Designing a minibinder against a Myxococcia DUF503 protein

A single arginine supplied the only positively charged side chain at this site on a DUF503 domain-containing protein from Myxococcia. It sat on a helix beside a sheet rich in valines. Nothing was measured in a lab: every structure and effect described here was computed.

Target sequence: MVVGVCQISLSLPGVTSLKAKRSIIRKVLDRTANRFNVSVAEVGQQDAHRQATLGFAVVSGDRRHANSMLDSIAAFVEGSADAVVLDRSTELVSMGDVGDWTD

Starting binder, 75 residues: ESLEEIIEELIEEIFSLPPEEKFRFLALILQSMKDFAKEEGSEEARELESIFIKKLAAKIKKEKEEKKKKEEEKQ

The binder met the target with its second and third helices. Each mutant was made from the current lead, initially this starting design, and compared with it.

1. Glu20 to Tyr and Phe23 to Lys, both in helix 2, gave lower predicted affinity. Glu20 had only grazed the target, but Phe23 had rested on target Met1, Val59 and Met95. A charge in that greasy patch may have been costly, though the mutant had no reliable pose to inspect.

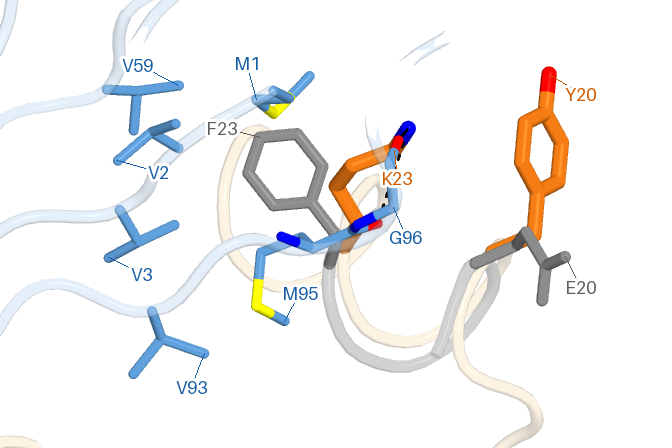
Phe23 to Lys and Glu20 to Tyr near target Met1, Val59 and Met95, with old side chains gray, new ones orange and target residues blue. Here and below, any dashes link polar atoms that lie close in one sampled model; the text goes by what most predictions agree on, which may be fewer bonds.

2. Lys61 to Arg, in helix 3, left predicted affinity about unchanged. The lysine had leaned on target Glu91, while the arginine just brushed target Gln7. Either long, positive side chain seemed acceptable, and Lys61 stayed.

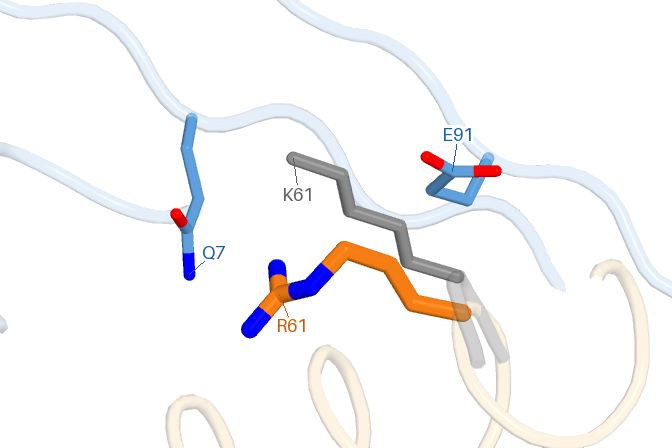
Lys61 to Arg beside target Gln7 and Glu91.

3. With Glu49 to Val and Ser50 to Gln in helix 3, the mutant underperformed in silico. Glu49 had hydrogen-bonded to target Ser39, and Ser50 to the backbone of target Glu42. Valine cannot make such a side-chain bond, but with no dependable pose, the cause remained uncertain.

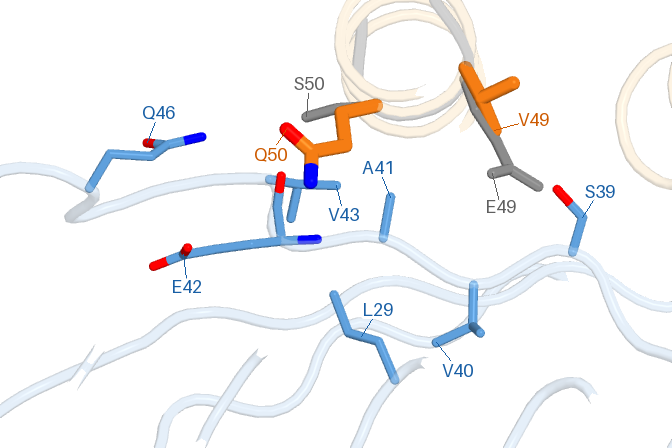
Glu49 to Val and Ser50 to Gln, laid onto the earlier pose, near target Ser39, Ala41 and Glu42.

4. Ala57 to Ile, in helix 3, raised predicted affinity. Both residues touched target Val5, but the larger, branched isoleucine probably filled the space over the sheet better. Binder Ile60 also settled onto that valine. This mutant became the current lead.

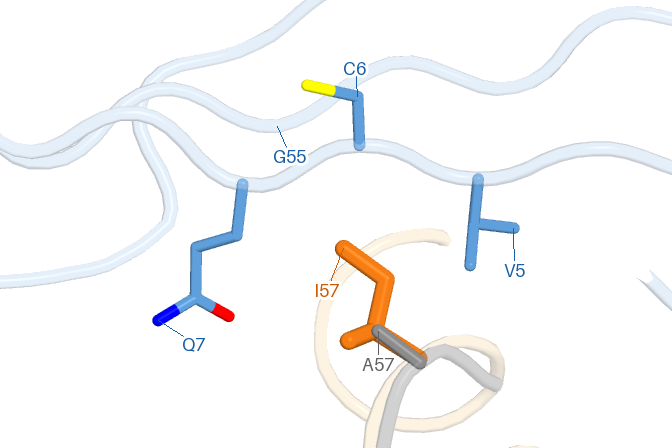
Ala57 to Ile beside target Val5, Gln7 and Gly55.

5. Arg46 to Tyr and Ile53 to Leu, both in helix 3, together outperformed the current lead in silico. Arg46 had stood close to the like charge of target Arg26, whereas tyrosine lay against it, plausibly relieving repulsion. Leu53 kept target Ser39 and Val40 as partners and exchanged target Val43 and Gly55 for Ala41 and Phe56. Either mutation could have helped, and both were kept.

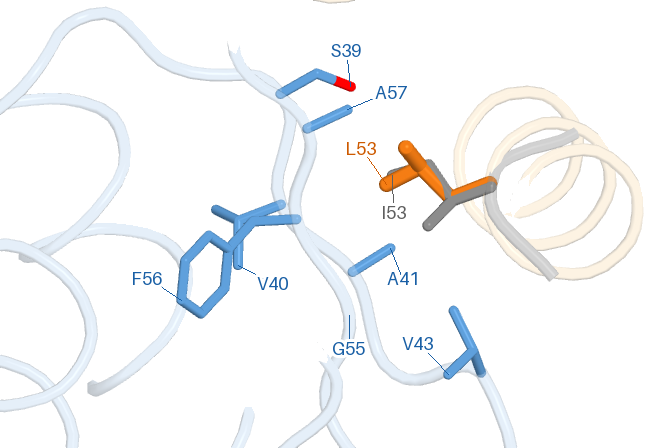
Ile53 to Leu among target Ser39, Val40, Ala41 and Phe56.

6. Glu49 to Asp and Lys61 to Leu, in helix 3, lowered predicted affinity. Aspartate kept the charge but lost the hydrogen bonds to target Ser39 and the Val40 backbone, presumably for lack of reach. Leucine gave up the lysine's hydrogen bond to target Gln7. New polar contacts elsewhere apparently did not compensate.

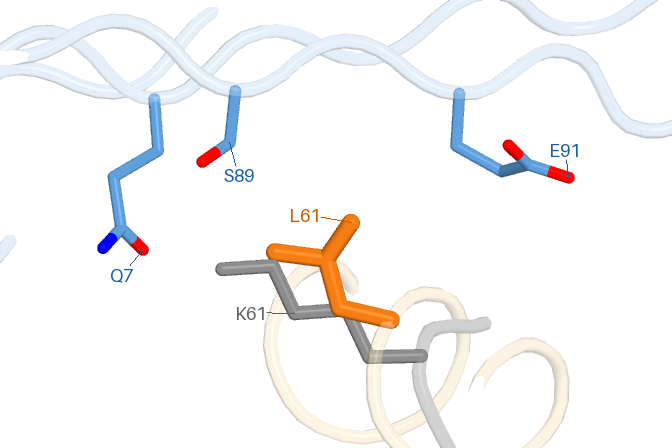
Lys61 to Leu near target Gln7, Ser89 and Glu91.

7. Phe23 to Ala in helix 2, paired with Glu49 to Gln in helix 3, underperformed in silico. Alanine scarcely reached the patch around target Met1 and Val3 that the ring had covered. Glutamine matched glutamate's length yet lost its hydrogen bonds to target Ser39 and Val40, hinting that the charge mattered too.

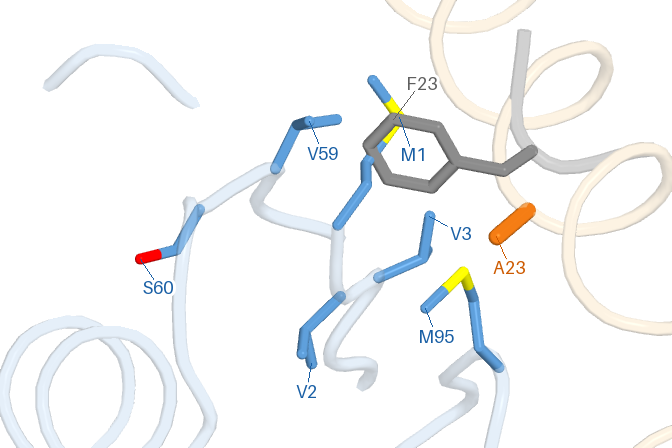
Phe23 to Ala near target Met1, Val3, Val59 and Met95.

8. For Phe23 to Met with Leu26 to Lys, both in helix 2, predicted affinity was far lower. No trustworthy pose emerged. Methionine preserved the greasy character of position 23, so the likelier culprit was a charge replacing the leucine that had sat on target Val3, though neither mutation was tried alone.

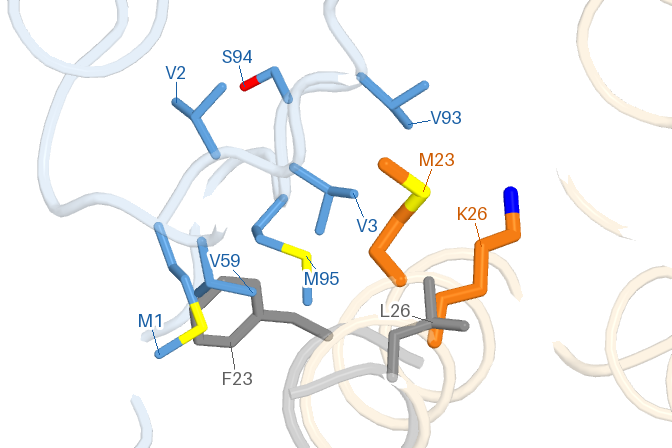
Phe23 to Met and Leu26 to Lys near target Val3, Val59 and Met95.

9. Pro19 to Glu, at the start of helix 2, performed about level in silico. Proline had skimmed target Met95; glutamate lay against it and hydrogen-bonded to the backbone of target Gly96. The extra contact brought no evident benefit, and the current lead stood.

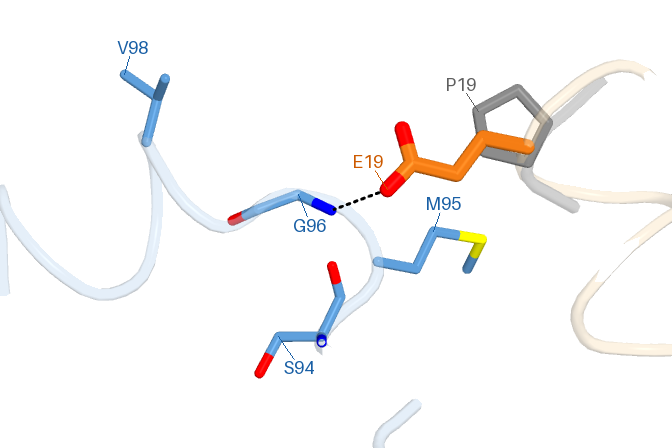
Pro19 to Glu beside target Met95 and Gly96.

10. Ala27 to Gln and Lys38 to Glu in helix 2, with Ile60 to Val in helix 3, gave higher predicted affinity. Val60 added target Val3 to its existing partners, Val5, Glu91 and Val93. Gln27 and Glu38 made only glancing contact, but binder Gln31 gained a hydrogen bond to target Asn37. The helices may have seated more snugly, and all three mutations were carried forward, their separate contributions unknown.

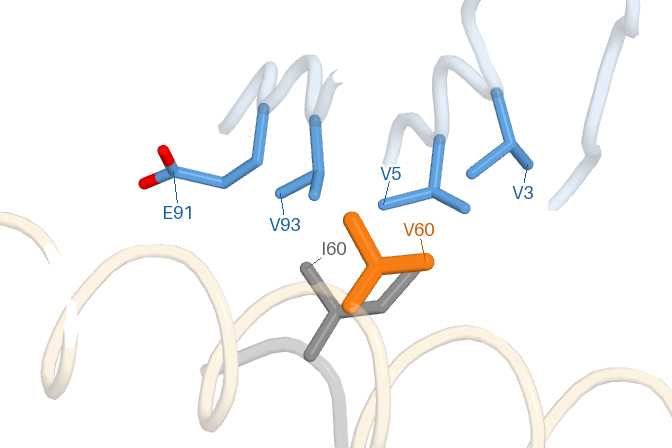
Ile60 to Val among target Val3, Val5, Glu91 and Val93.

11. Gln31 to Thr in helix 2 and Lys67 to Tyr in helix 3 made little difference to predicted affinity. Threonine lost the hydrogen bond to target Asn37, while tyrosine found target Trp101 where lysine had hardly touched anything. Gain and loss may have cancelled, and neither mutation was kept.

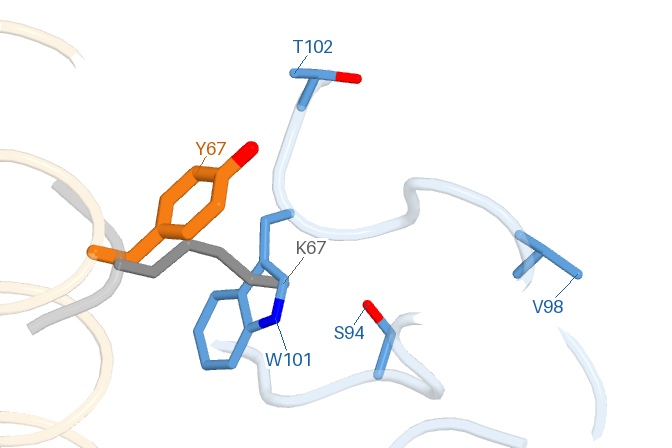
Lys67 to Tyr near target Ser94, Val98 and Trp101.

12. Phe23 to Ala, this time alone, roughly matched the current lead in silico. Alanine still touched target Met1 and Met95 but let go of target Val59 and Ser60. Phe23 stayed, although its ring looked dispensable here. That cast suspicion on Gln49 in mutant 7, albeit in a different background.

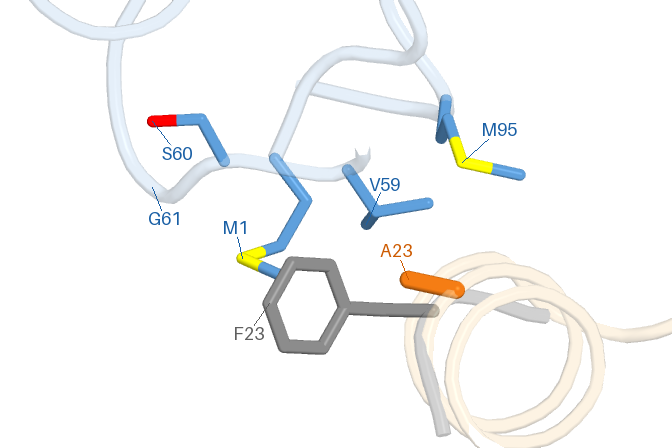
Phe23 to Ala near target Met1, Val59, Ser60 and Met95.

13. Met33 to His, in helix 2, sent predicted affinity far lower. Both residues merely brushed target Ser39, so direct contact explained little. However, binder Gln31 lost its bond to target Asn37, and binder Lys34 left target Ala33 and Val38. The stiffer, more polar ring may have disturbed how this helix sat.

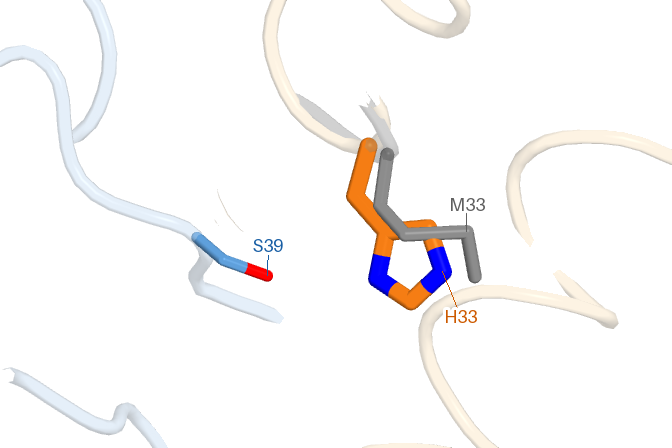
Met33 to His near target Ser39.

14. Ile57 to Gln with Val60 to Tyr, in helix 3, underperformed badly in silico. Ile57 had covered target Val5, Gln7 and Gly55, and Val60 had nestled among target Val3, Val5 and Val93. A polar amide and a bulky ring probably fitted this surface poorly, though no convincing pose was available to show it.

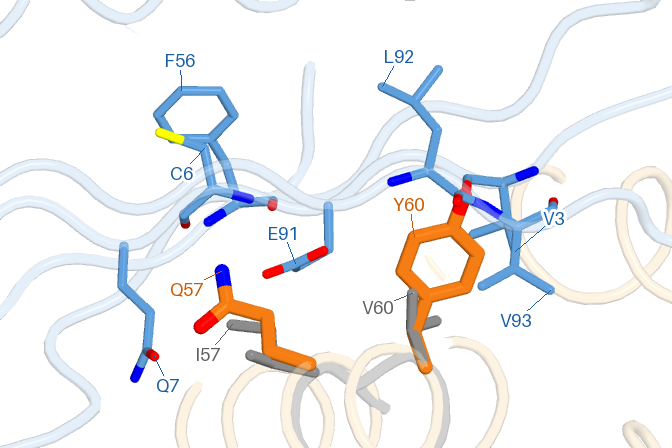
Ile57 to Gln and Val60 to Tyr, laid onto the earlier pose, near target Val3, Gln7 and Val93.

15. Pro19 to Glu and Phe25 to Arg, in helix 2, produced higher predicted affinity. Glu19 kept proline's contacts with target Met95 and Gly96 and added a hydrogen bond to the backbone of target Met1. Neither residue at position 25 had a stable target contact. Since Glu19 alone had been neutral earlier, the gain may have depended on Arg25 or the changed background. Both joined the current lead.

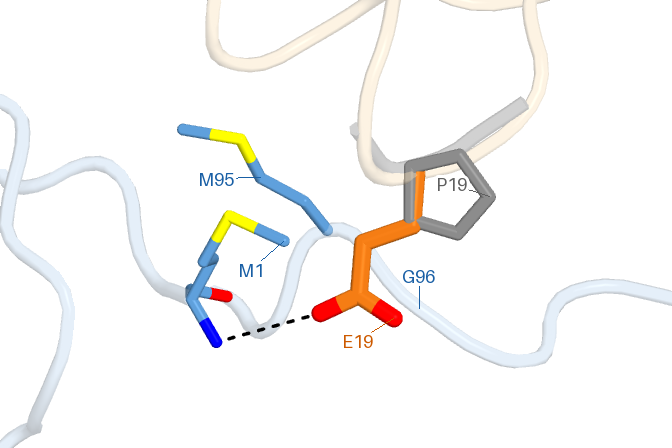
Pro19 to Glu beside target Met1, Met95 and Gly96.

16. After Arg24 to Gly in helix 2, predicted affinity was lower. Neither residue held on to the target, yet neighboring Phe23 slipped off target Met95. Glycine tends to destabilize helices, so the effect was probably indirect.

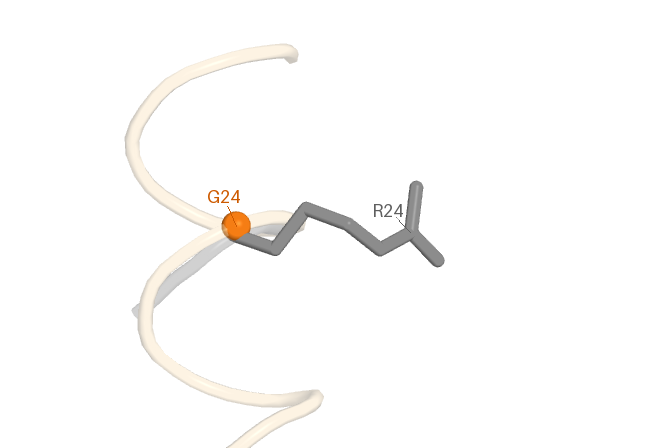
Arg24 to Gly, with no target residue close enough to draw.

17. Glu21 to Tyr together with Arg24 to Gly, both in helix 2, underperformed in silico. Neither position had lasting target contact before or after. Binder Phe23 again left target Met95, and binder Gln27 left target Val59. The glycine could have accounted for the decline, and tyrosine did not rescue it.

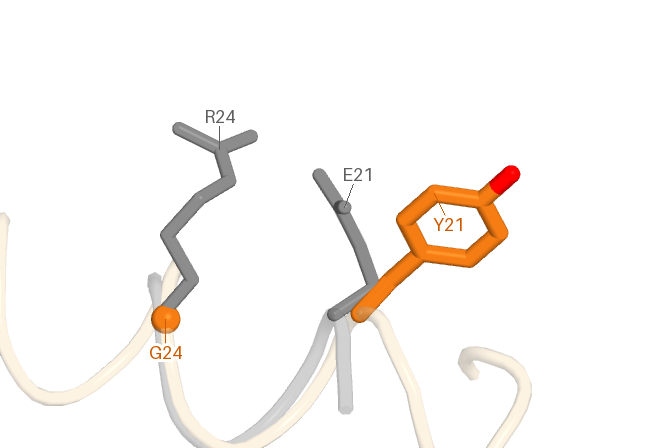
Glu21 to Tyr and Arg24 to Gly, with no target residue close enough to draw.

18. Phe23 to Tyr and Lys34 to Gly, in helix 2, left predicted affinity far lower. Tyrosine kept most of the ring's contacts and added a hydrogen bond to the backbone of target Met95. Glycine lost the lysine's bond to target Asn37 and its packing against target Ala33, Val38 and Ser39. That loss, perhaps with a weakened helix, seemed the likelier cause.

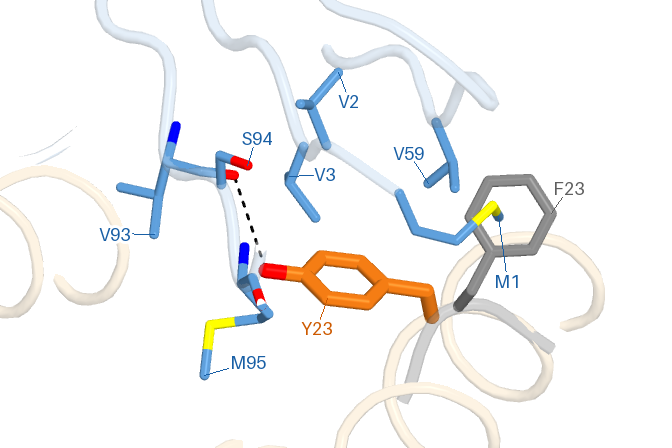
Phe23 to Tyr near target Met1, Val2, Val59 and Met95.

The best design was mutant 15, which far outperformed the start in silico and had a confidently predicted interface. It carried Glu19, Arg25, Gln27, Glu38, Tyr46, Leu53, Ile57 and Val60.

Final binder: ESLEEIIEELIEEIFSLPEEEKFRRLQLILQSMKDFAEEEGSEEAYELESIFLKKLIAKVKKEKEEKKKKEEEKQ

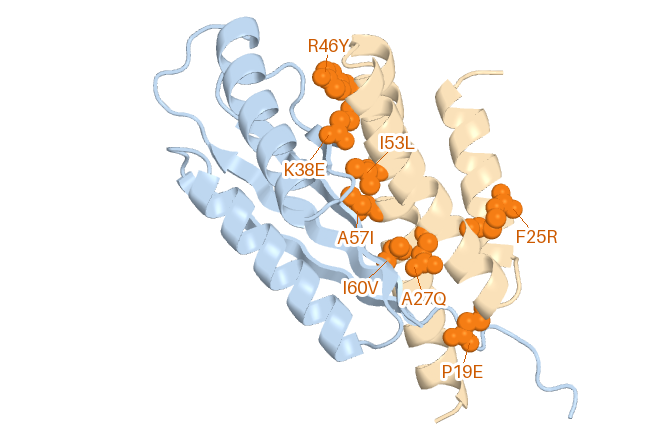
The final complex, with the target pale blue, the binder pale orange and side chains that differ from the start as orange spheres.

Overall, the predictions favored aliphatic side chains across the target's sheet: binder Leu53, Ile57 and Val60 on helix 3, and Leu26 and Leu30 on helix 2. Ile57 gave the only gain traceable to one mutation. Position 23 accepted a large or small nonpolar residue. Around this core, the favored designs paired binder Glu49 with target Ser39, Lys34 with target Asn37 and Lys61 with target Gln7, and set an uncharged tyrosine against target Arg26.

The predictions argued against charge on the greasy patches, a polar residue at 57 combined with bulk at 60, and replacing Glu49, although these lessons came from combined mutations. They also disfavored histidine in place of Met33 and glycine in helix 2, even at a position with no steady hold on the target.